# Reshaping a nanobody against 8-oxo-dGTP diphosphatase

The target, 8-oxo-dGTP diphosphatase from Halodesulfovibrio: MKKAITVVAGIVWDGERYLAARRPANAPFGGFWEFPGGKIEPGETPEAALVREFQEELDITPTEWKYWQTLTHEYEELIVTLLFFHITAFEGTLIPQEGHTVQWVMPHEACELDFLKADIPIVQALTTLA

The starting nanobody: QVQLVESGGGLVQPGGSLRLSCAASGITIGDLVAGWYRQAPGKQRELVARSASGRPPKYADSVKGRFTISRDNDKSTVYLQMNSLKPEDTAVYYCNIGKDGVPKYTDDSSWGQGTQVTVSS

In silico complex, binder last:
């Protein structure tokens, strides 16, 4: 039976641009782009995990969000379920806490970035929302 | 469990060449991301070269044109060909292999033990 995990990820909007995060070069998968987020912990709601992960990674507290969609990626030994949320408001000053480089991008510009494989369908879908 | 065995390090004069190997076991070849990293004393580990299925290789600016990453999927091995070596390339070189797409959401990446490369006049 494959290992299964559930994670949350957030698409933070500023007008027509959204936030993309690039992994630090000295970390595994360095230089790949991703949406901020992480695993849901035991007993935690997806919304609580979203808030916690953004506080931990970016030092911001999401204040307005909306569930968007779920993707499931099946790998040979792992199933990953990603719950994506739109985030349209937050408090705090956005400061990467884990060494990421961040960039606000138009959806079409994001297609030129090396996103992690699991995130590519989301990057593509975001080009058609507006 | 993934196990990595790095080899090919050693002492070499400036301008010389070395070929590093990273033999992997316990992992299925497929959507893998493989990277070579290096760490000199007192410095942070840095990415040197990255290979991923279906993507062009990526190199640190300091090694472009001198180093080449390659893979042999039949042997489950990743290589780093290092040419025109300089004293500043002196470091412990590490291999890291993981599955593309989920590194943040899993612990599905592995480091090797490292192999010392010393470039000395």
């Amino acid at each position: 039976m494959k290992k299964a995990i559930t994670v949350v990820a957030g698409i933070v909007w500023d007008g027509e641009r959204y936030l993309a995060a690039r992994r630090p070069a000295n970390a595994p998968f360095g230089g790949f782009w991703e949406f901020p987020g992480g695993k849901i912990e035991p007993g935690e709601t997806p919304e609580a995990a979203l808030v916690r992960e953004f506080q931990e990674e970016l030092d911001i507290t999401p204040t307005e969000w909306k569930y968007w969609q779920t993707l499931t990626h099946e790998y040979e030994e792992l199933i990953v379920t990603l719950l994506f949320f739109h985030i349209t408001a937050f408090e705090g000053t956005l400061i990467p806490q884990e060494g990421h480089t961040v960039q606000w991008v138009m959806p079409h510009e994001a297609c030129e970035l090396d996103f992690l494989k699991a995130d590519i369908p989301i990057v593509q879908a975001l080009t058609t929302l507006a | 469990q993934v196990q990595l065995v790095e080899s090919g390090g050693g002492l070499v004069q400036p301008g010389g060449s070395l070929r590093l190997s990273c033999a992997a076991s316990g992992i299925t070849i497929g959507d893998l991301v493989a990277g070579w990293y290096r760490q000199a004393p007192g410095k942070q580990r840095e990415l040197v070269a990255r290979s991923a299925s279906g993507r062009p290789p990526k190199y640190a600016d300091s090694v472009k044109g001198r180093f080449t990453i390659s893979r042999d999927n039949d042997k489950s091995t990743v290589y780093l060909q290092m040419n025109s070596l300089k004293p500043e390339d002196t470091a412990v070189y590490y291999c890291n292999i993981g599955k593309d797409g989920v590194p943040k959401y899993t612990d599905d990446s592995s480091w090797g033990q490292g192999t010392q490369v010393t470039v000395s006049s």

The site includes a target loop carrying Pro28 and Phe29, strands bearing Phe32, Glu34 and Tyr75, and a stretch from Asp114 into a helix. The nanobody brings all three binding loops, CDR1 to CDR3, and some framework against it. Every structure and binding effect here is plausible, but computed rather than measured.

We compare each candidate with the template, the best design so far. Numbering is sequential, without an antibody scheme, and residues are the nanobody's unless assigned to the target.

## Tyrosine in place of Asp31, tryptophan in place of Gly101, glutamine in place of Thr106

This candidate is inferior by the score and has no reliable pose. Asp31 in CDR1 pairs with target Lys117, a salt bridge tyrosine cannot make. In CDR3, tryptophan may crowd the space around Gly101, while glutamine may disturb packing on target Leu78.

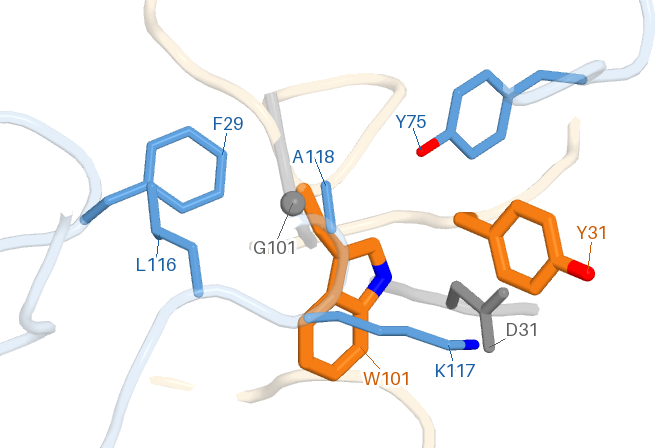
Tryptophan in place of Gly101 and tyrosine in place of Asp31 near target Tyr75 and Lys117, with old side chains gray, new ones orange and target residues blue. Here and below, any dashes link polar atoms that lie close in one sampled model; the text goes by what most predictions agree on, which may be fewer bonds.

## Valine in place of Thr28, isoleucine in place of Val33, asparagine in place of Gly98

The result is inferior, with an uncertain placement. Valine lacks the hydroxyl that Thr28 in CDR1 offers target Glu76. The other mutations add bulk near target Phe29, where room may be limited.

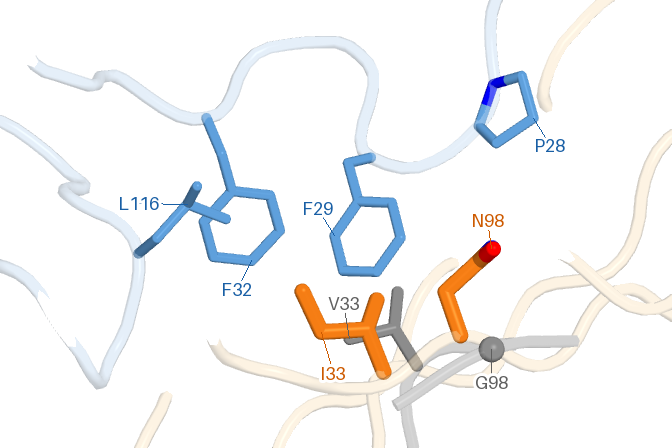
Isoleucine in place of Val33 and asparagine in place of Gly98, with target Phe29 and Phe32.

## Lysine in place of Arg55, phenylalanine in place of Gly98

By the score this pair is inferior, and no dependable complex emerges. Arg55 in CDR2 lies against target Phe32 and hydrogen-bonds to the target's Phe115 backbone. Lysine keeps the charge but lacks arginine's flat tip, and a ring at CDR3 position 98 may not fit.

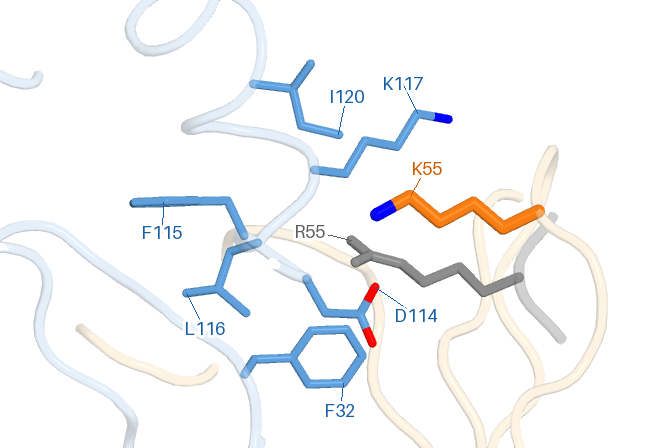
Lysine in place of Arg55, with target Phe32 and Phe115.

## Leucine in place of Asp31, methionine in place of Arg55

We get an inferior candidate whose pose is unresolved. These hydrophobic side chains cannot reproduce the polar links to target Lys117 and the Phe115 backbone, which may explain it.

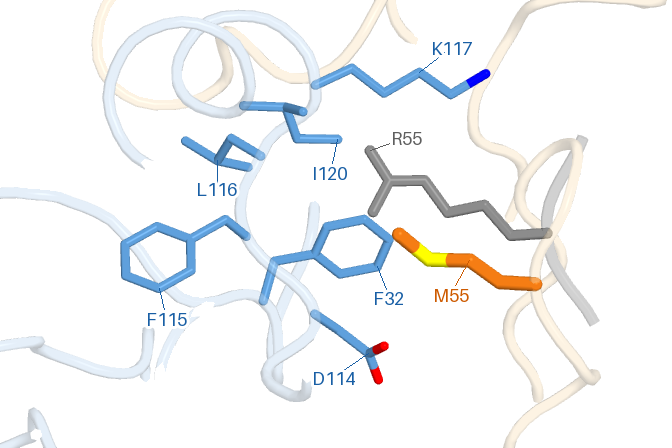
Methionine in place of Arg55, with target Phe32, Phe115 and Lys117.

## Lysine in place of Arg50, serine in place of Gly101, aspartate in place of Tyr105

This combination also scores as inferior, without a trustworthy pose. Arg50 in CDR2 pairs with target Asp114, and Tyr105 in CDR3 rests against target Val7 and Leu82. Aspartate seems ill suited to those hydrophobic neighbours, though any of the mutations could contribute.

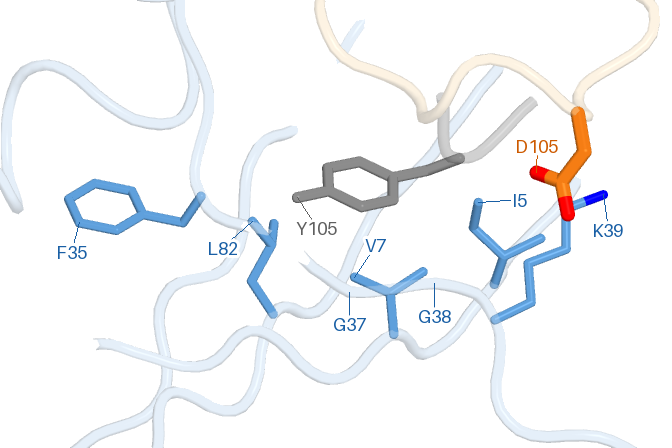
Aspartate in place of Tyr105, overlaid on the earlier pose near target Val7 and Leu82.

## Leucine in place of Lys58, tryptophan in place of Val102

The candidate is superior by the score and becomes the template. Val102 in CDR3 touches target Tyr75 and Val80. Tryptophan spreads across target Leu71, His73, Val80, Leu82 and Ala118 and hydrogen-bonds to target Asp119, so it plausibly fills spare room. Leu58 in CDR2 only grazes the target, but framework Leu47 gains a backbone hydrogen bond with target Ala25. We cannot divide the credit.

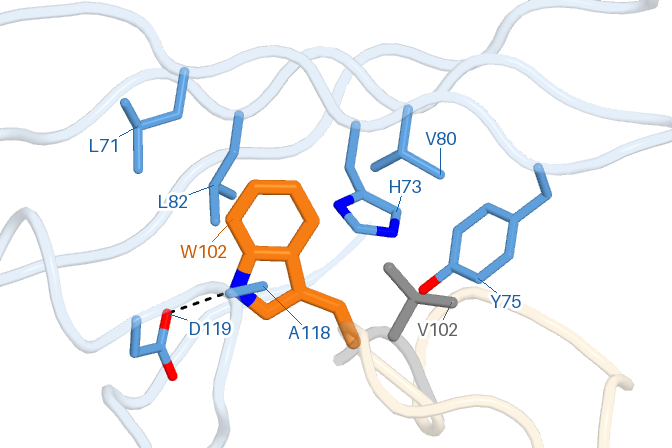
Tryptophan in place of Val102, among target His73, Val80, Leu82 and Asp119.

## Lysine in place of Arg50, asparagine in place of Asp100, phenylalanine in place of Tyr105

These conservative mutations are far inferior, leaving no credible pose. They alter the group bonding to the target's Gly30 backbone, remove a negative charge beside target Lys117, and strip a hydroxyl from the ring near target Val7. Which matters most is unclear.

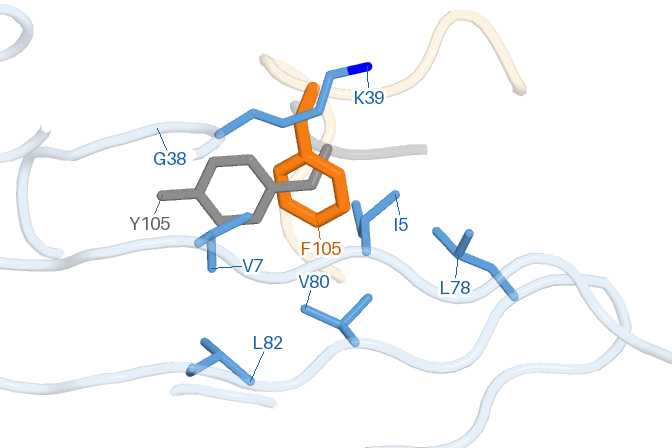
Phenylalanine in place of Tyr105, with target Val7, Gly38 and Leu82.

## Histidine in place of Arg50, tryptophan in place of Asn96, histidine in place of Tyr105

Here the score is superior, and we carry all three forward. His50 gives up the salt bridge to target Asp114, keeps the bond to the target's Gly30 backbone, and meets both target Phe29 and Phe32. Trp96 in CDR3 extends its position's contact from target Pro28 to Phe29, suggesting that rings suit this patch. His105 leaves tyrosine's partners for target Lys3 and Leu78.

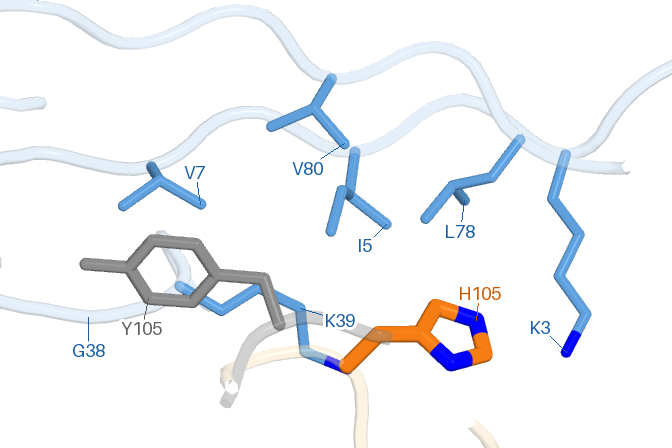
Histidine in place of Tyr105, with target Lys3, Val7 and Leu78.

## Arginine in place of His50, valine in place of Trp102, threonine in place of Ser109

The outcome is far inferior by the score. Arg50 recovers the salt bridge to target Asp114 but loses target Phe29 and the Gly30 backbone bond. Val102 reaches target Leu78 but no longer Val7, and Thr109 in CDR3 hardly engages. The restored charge pair apparently cannot make up for losing two rings.

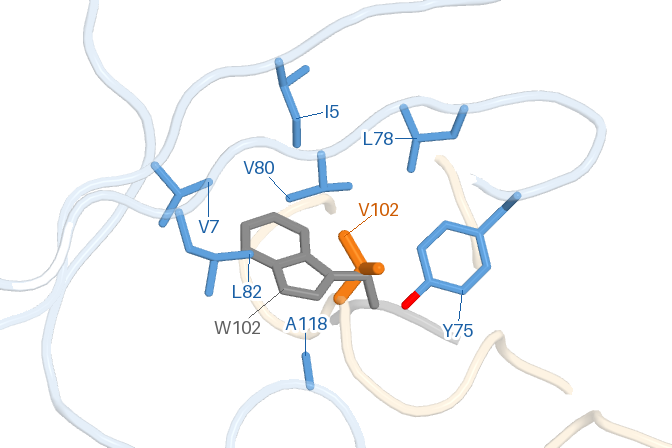
Valine in place of Trp102, with target Val7, Tyr75 and Val80.

## Tyrosine in place of Arg55, proline in place of Asp107, arginine in place of Asp108

This set proves far inferior and cannot be placed with confidence. Both CDR3 aspartates only skim the target, but proline and a reversed charge could reshape their loop. Tyrosine may also miss arginine's bond to the target's Phe115 backbone.

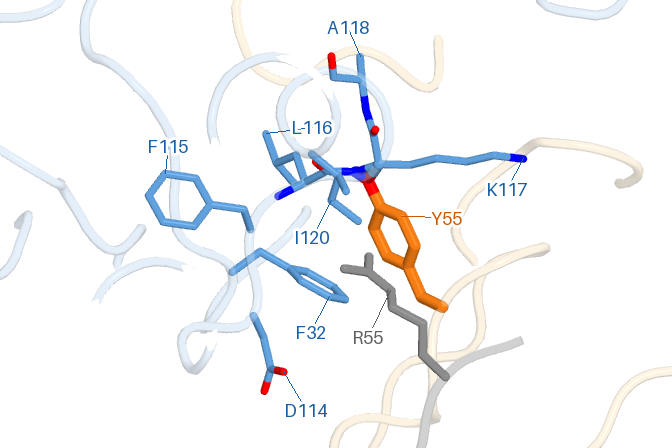
Tyrosine in place of Arg55, with target Phe32 and Phe115.

## Lysine in place of Arg55, phenylalanine in place of Trp96

The score marks this candidate far inferior. Lys55 retains the backbone bond to target Phe115 but trades target Phe32 for Lys117 and Ile120. Phe96 keeps tryptophan's partners, while Lys104 in CDR3 loses its salt bridge to target Glu34. These shifts only partly explain so large a drop.

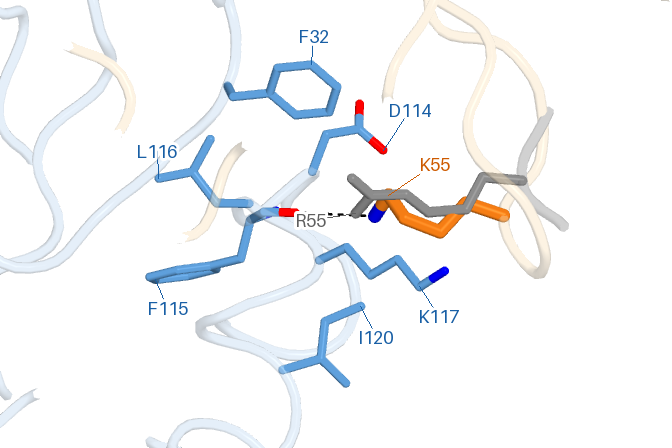
Lysine in place of Arg55, with target Phe32, Phe115 and Ile120.

## Lysine in place of Ser53, proline in place of Gly101, glycine in place of Pro103

Far superior by the score, this becomes our template. Pro101 settles against target Tyr75, which glycine only brushed, and Asp31 and Leu32 join it there. Gly103 exchanges proline's packing on target Arg23, Phe29 and Leu116 for a backbone hydrogen bond to that arginine. Position 53 in CDR2 stays out of steady contact. Moving the rigid and flexible points around Trp102 may help CDR3 seat itself, although no mutation is tested alone.

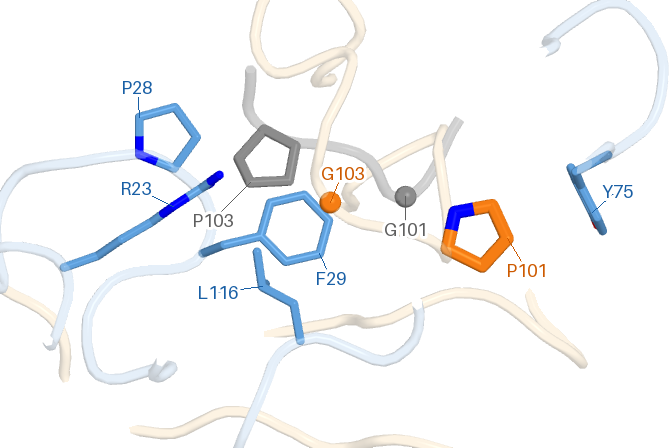
Glycine in place of Pro103 and proline in place of Gly101, with target Arg23 and Tyr75.

## Valine in place of His50, leucine in place of Arg55, leucine in place of Lys99

This candidate is far inferior. Val50 keeps only target Phe29, and Leu55 loses the bond to target Phe115, so CDR2 forfeits two backbone anchors. Val33 also leaves the target's phenylalanines. CDR3 position 99 remains marginal.

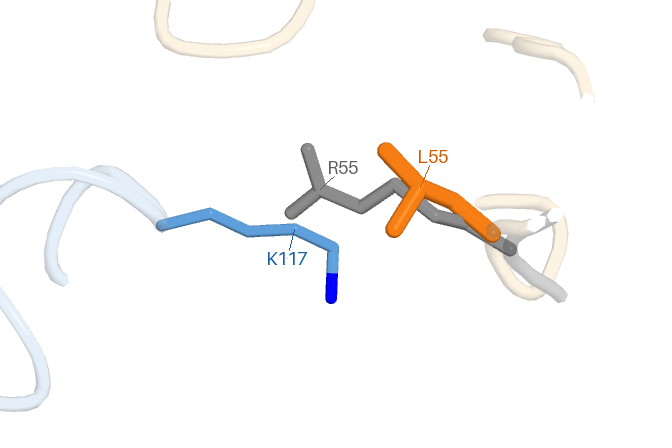
Leucine in place of Arg55 near target Lys117, with the old nanobody overlaid on the new pose.

## Glutamate in place of Leu32, tyrosine in place of Leu58

By the score, the pair is far inferior. Glu32 in CDR1 loses contact with target Tyr75, whose ring probably prefers a hydrophobic neighbour. Tyr58 gives up leucine's contact with target Asp114, and His50 slips off target Phe29.

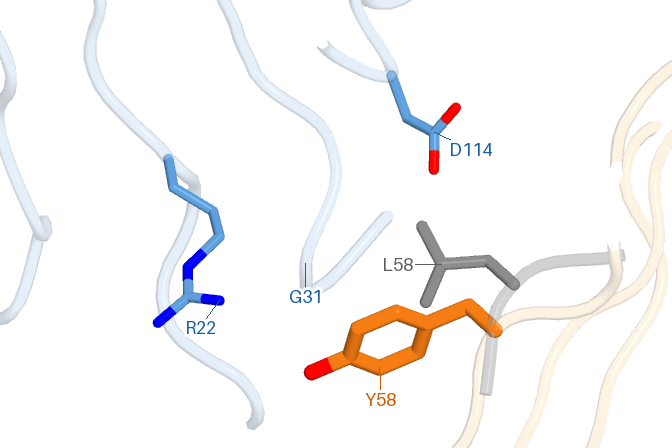
Tyrosine in place of Leu58, with target Arg22, Gly31 and Asp114.

## Leucine in place of Trp102, glutamate in place of Lys104, glutamate in place of Asp107

These CDR3 mutations give a far inferior result. Lys104 now bridges target Glu34 and Asp119, so reversing its charge likely invites repulsion, and both bridges disappear. Leu102 cannot make tryptophan's hydrogen bond to the target's Glu74 backbone. A new salt bridge from Glu107 to target Lys39 does not compensate.

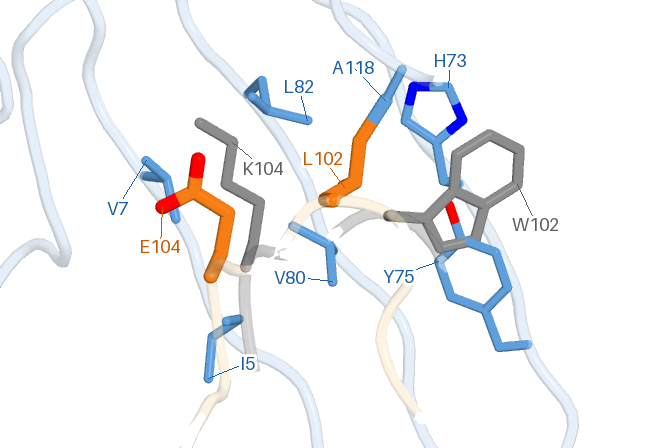
Glutamate in place of Lys104 and leucine in place of Trp102, with target His73, Val80 and Leu82.

## Valine in place of Arg55, tyrosine in place of His105, glycine in place of Thr106

The candidate scores as far inferior, with no convincing pose. His105 lies along target Lys3 to Ile5 and bonds to the target's Ile79 backbone, a fit tyrosine may not match. Valine cannot make arginine's hydrogen bond, and glycine removes a side chain resting on target Pro28.

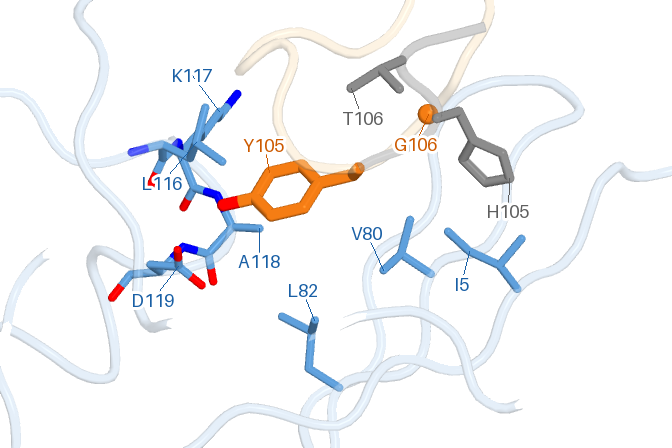
Tyrosine in place of His105 and glycine in place of Thr106, overlaid on the earlier pose near target Ile5 and Val80.

## Glycine in place of Arg55, serine in place of Asp100

The score is far inferior, and the nanobody shifts. Gly55 loses the bond to target Phe115, Ser100 scarcely reaches target Leu78, and CDR1 leaves target Tyr75. The shortened side chains may have been steadying the pose.

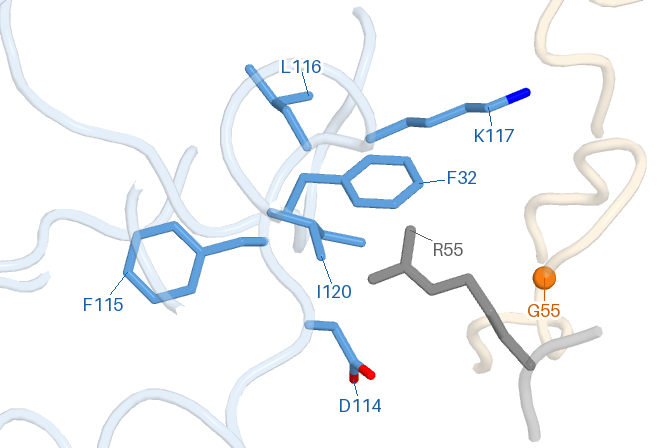
Glycine in place of Arg55, with target Phe32 and Phe115.

## Isoleucine in place of Thr28, arginine in place of Val33

This pair comes out far inferior and lacks a reliable pose. Thr28 is now peripheral, whereas Val33 sits against target Phe29 and Phe32. A long, charged side chain there is the likelier problem.

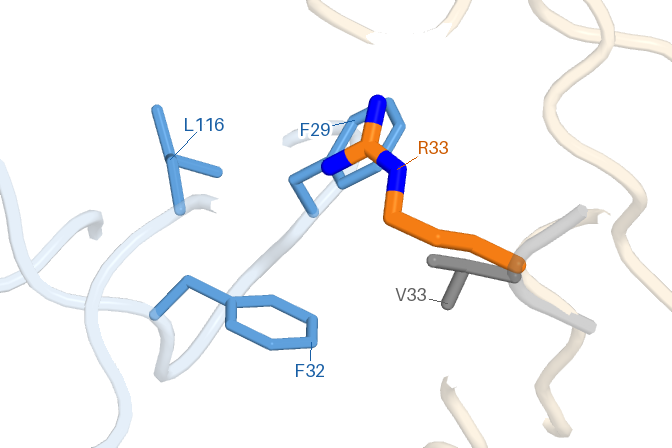
Arginine in place of Val33, overlaid on the earlier pose beside target Phe29 and Phe32.

## What this target wants

The best design carries His50, Lys53, Leu58, Trp96, Pro101, Trp102, Gly103 and His105. It is far superior to the start by the score, with a confidently predicted interface.

Its sequence: QVQLVESGGGLVQPGGSLRLSCAASGITIGDLVAGWYRQAPGKQRELVAHSAKGRPPLYADSVKGRFTISRDNDKSTVYLQMNSLKPEDTAVYYCWIGKDPWGKHTDDSSWGQGTQVTVSS

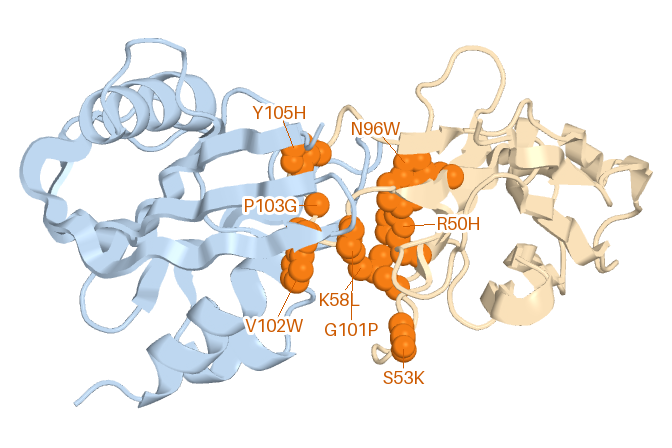
The final complex, with the target pale blue, the nanobody pale orange and mutated side chains as orange spheres.

The predictions favor covering the target's Pro28, Phe29 and Phe32 patch with compact Val33 and the rings of His50 and Trp96, and meeting target Tyr75 with hydrophobic Leu32 and Pro101. In CDR3 they favor a large aromatic at 102, flexible glycine at 103, a positive charge at 104 for target Glu34 and Asp119, and histidine at 105. Tyr37, His50 and Arg55 supply hydrogen bonds to the target's backbone.

They disfavor charges at 32 and 33, an acid at 104, smaller side chains at 102, and replacing Arg55. Since every mutation comes with others, these preferences remain inferences.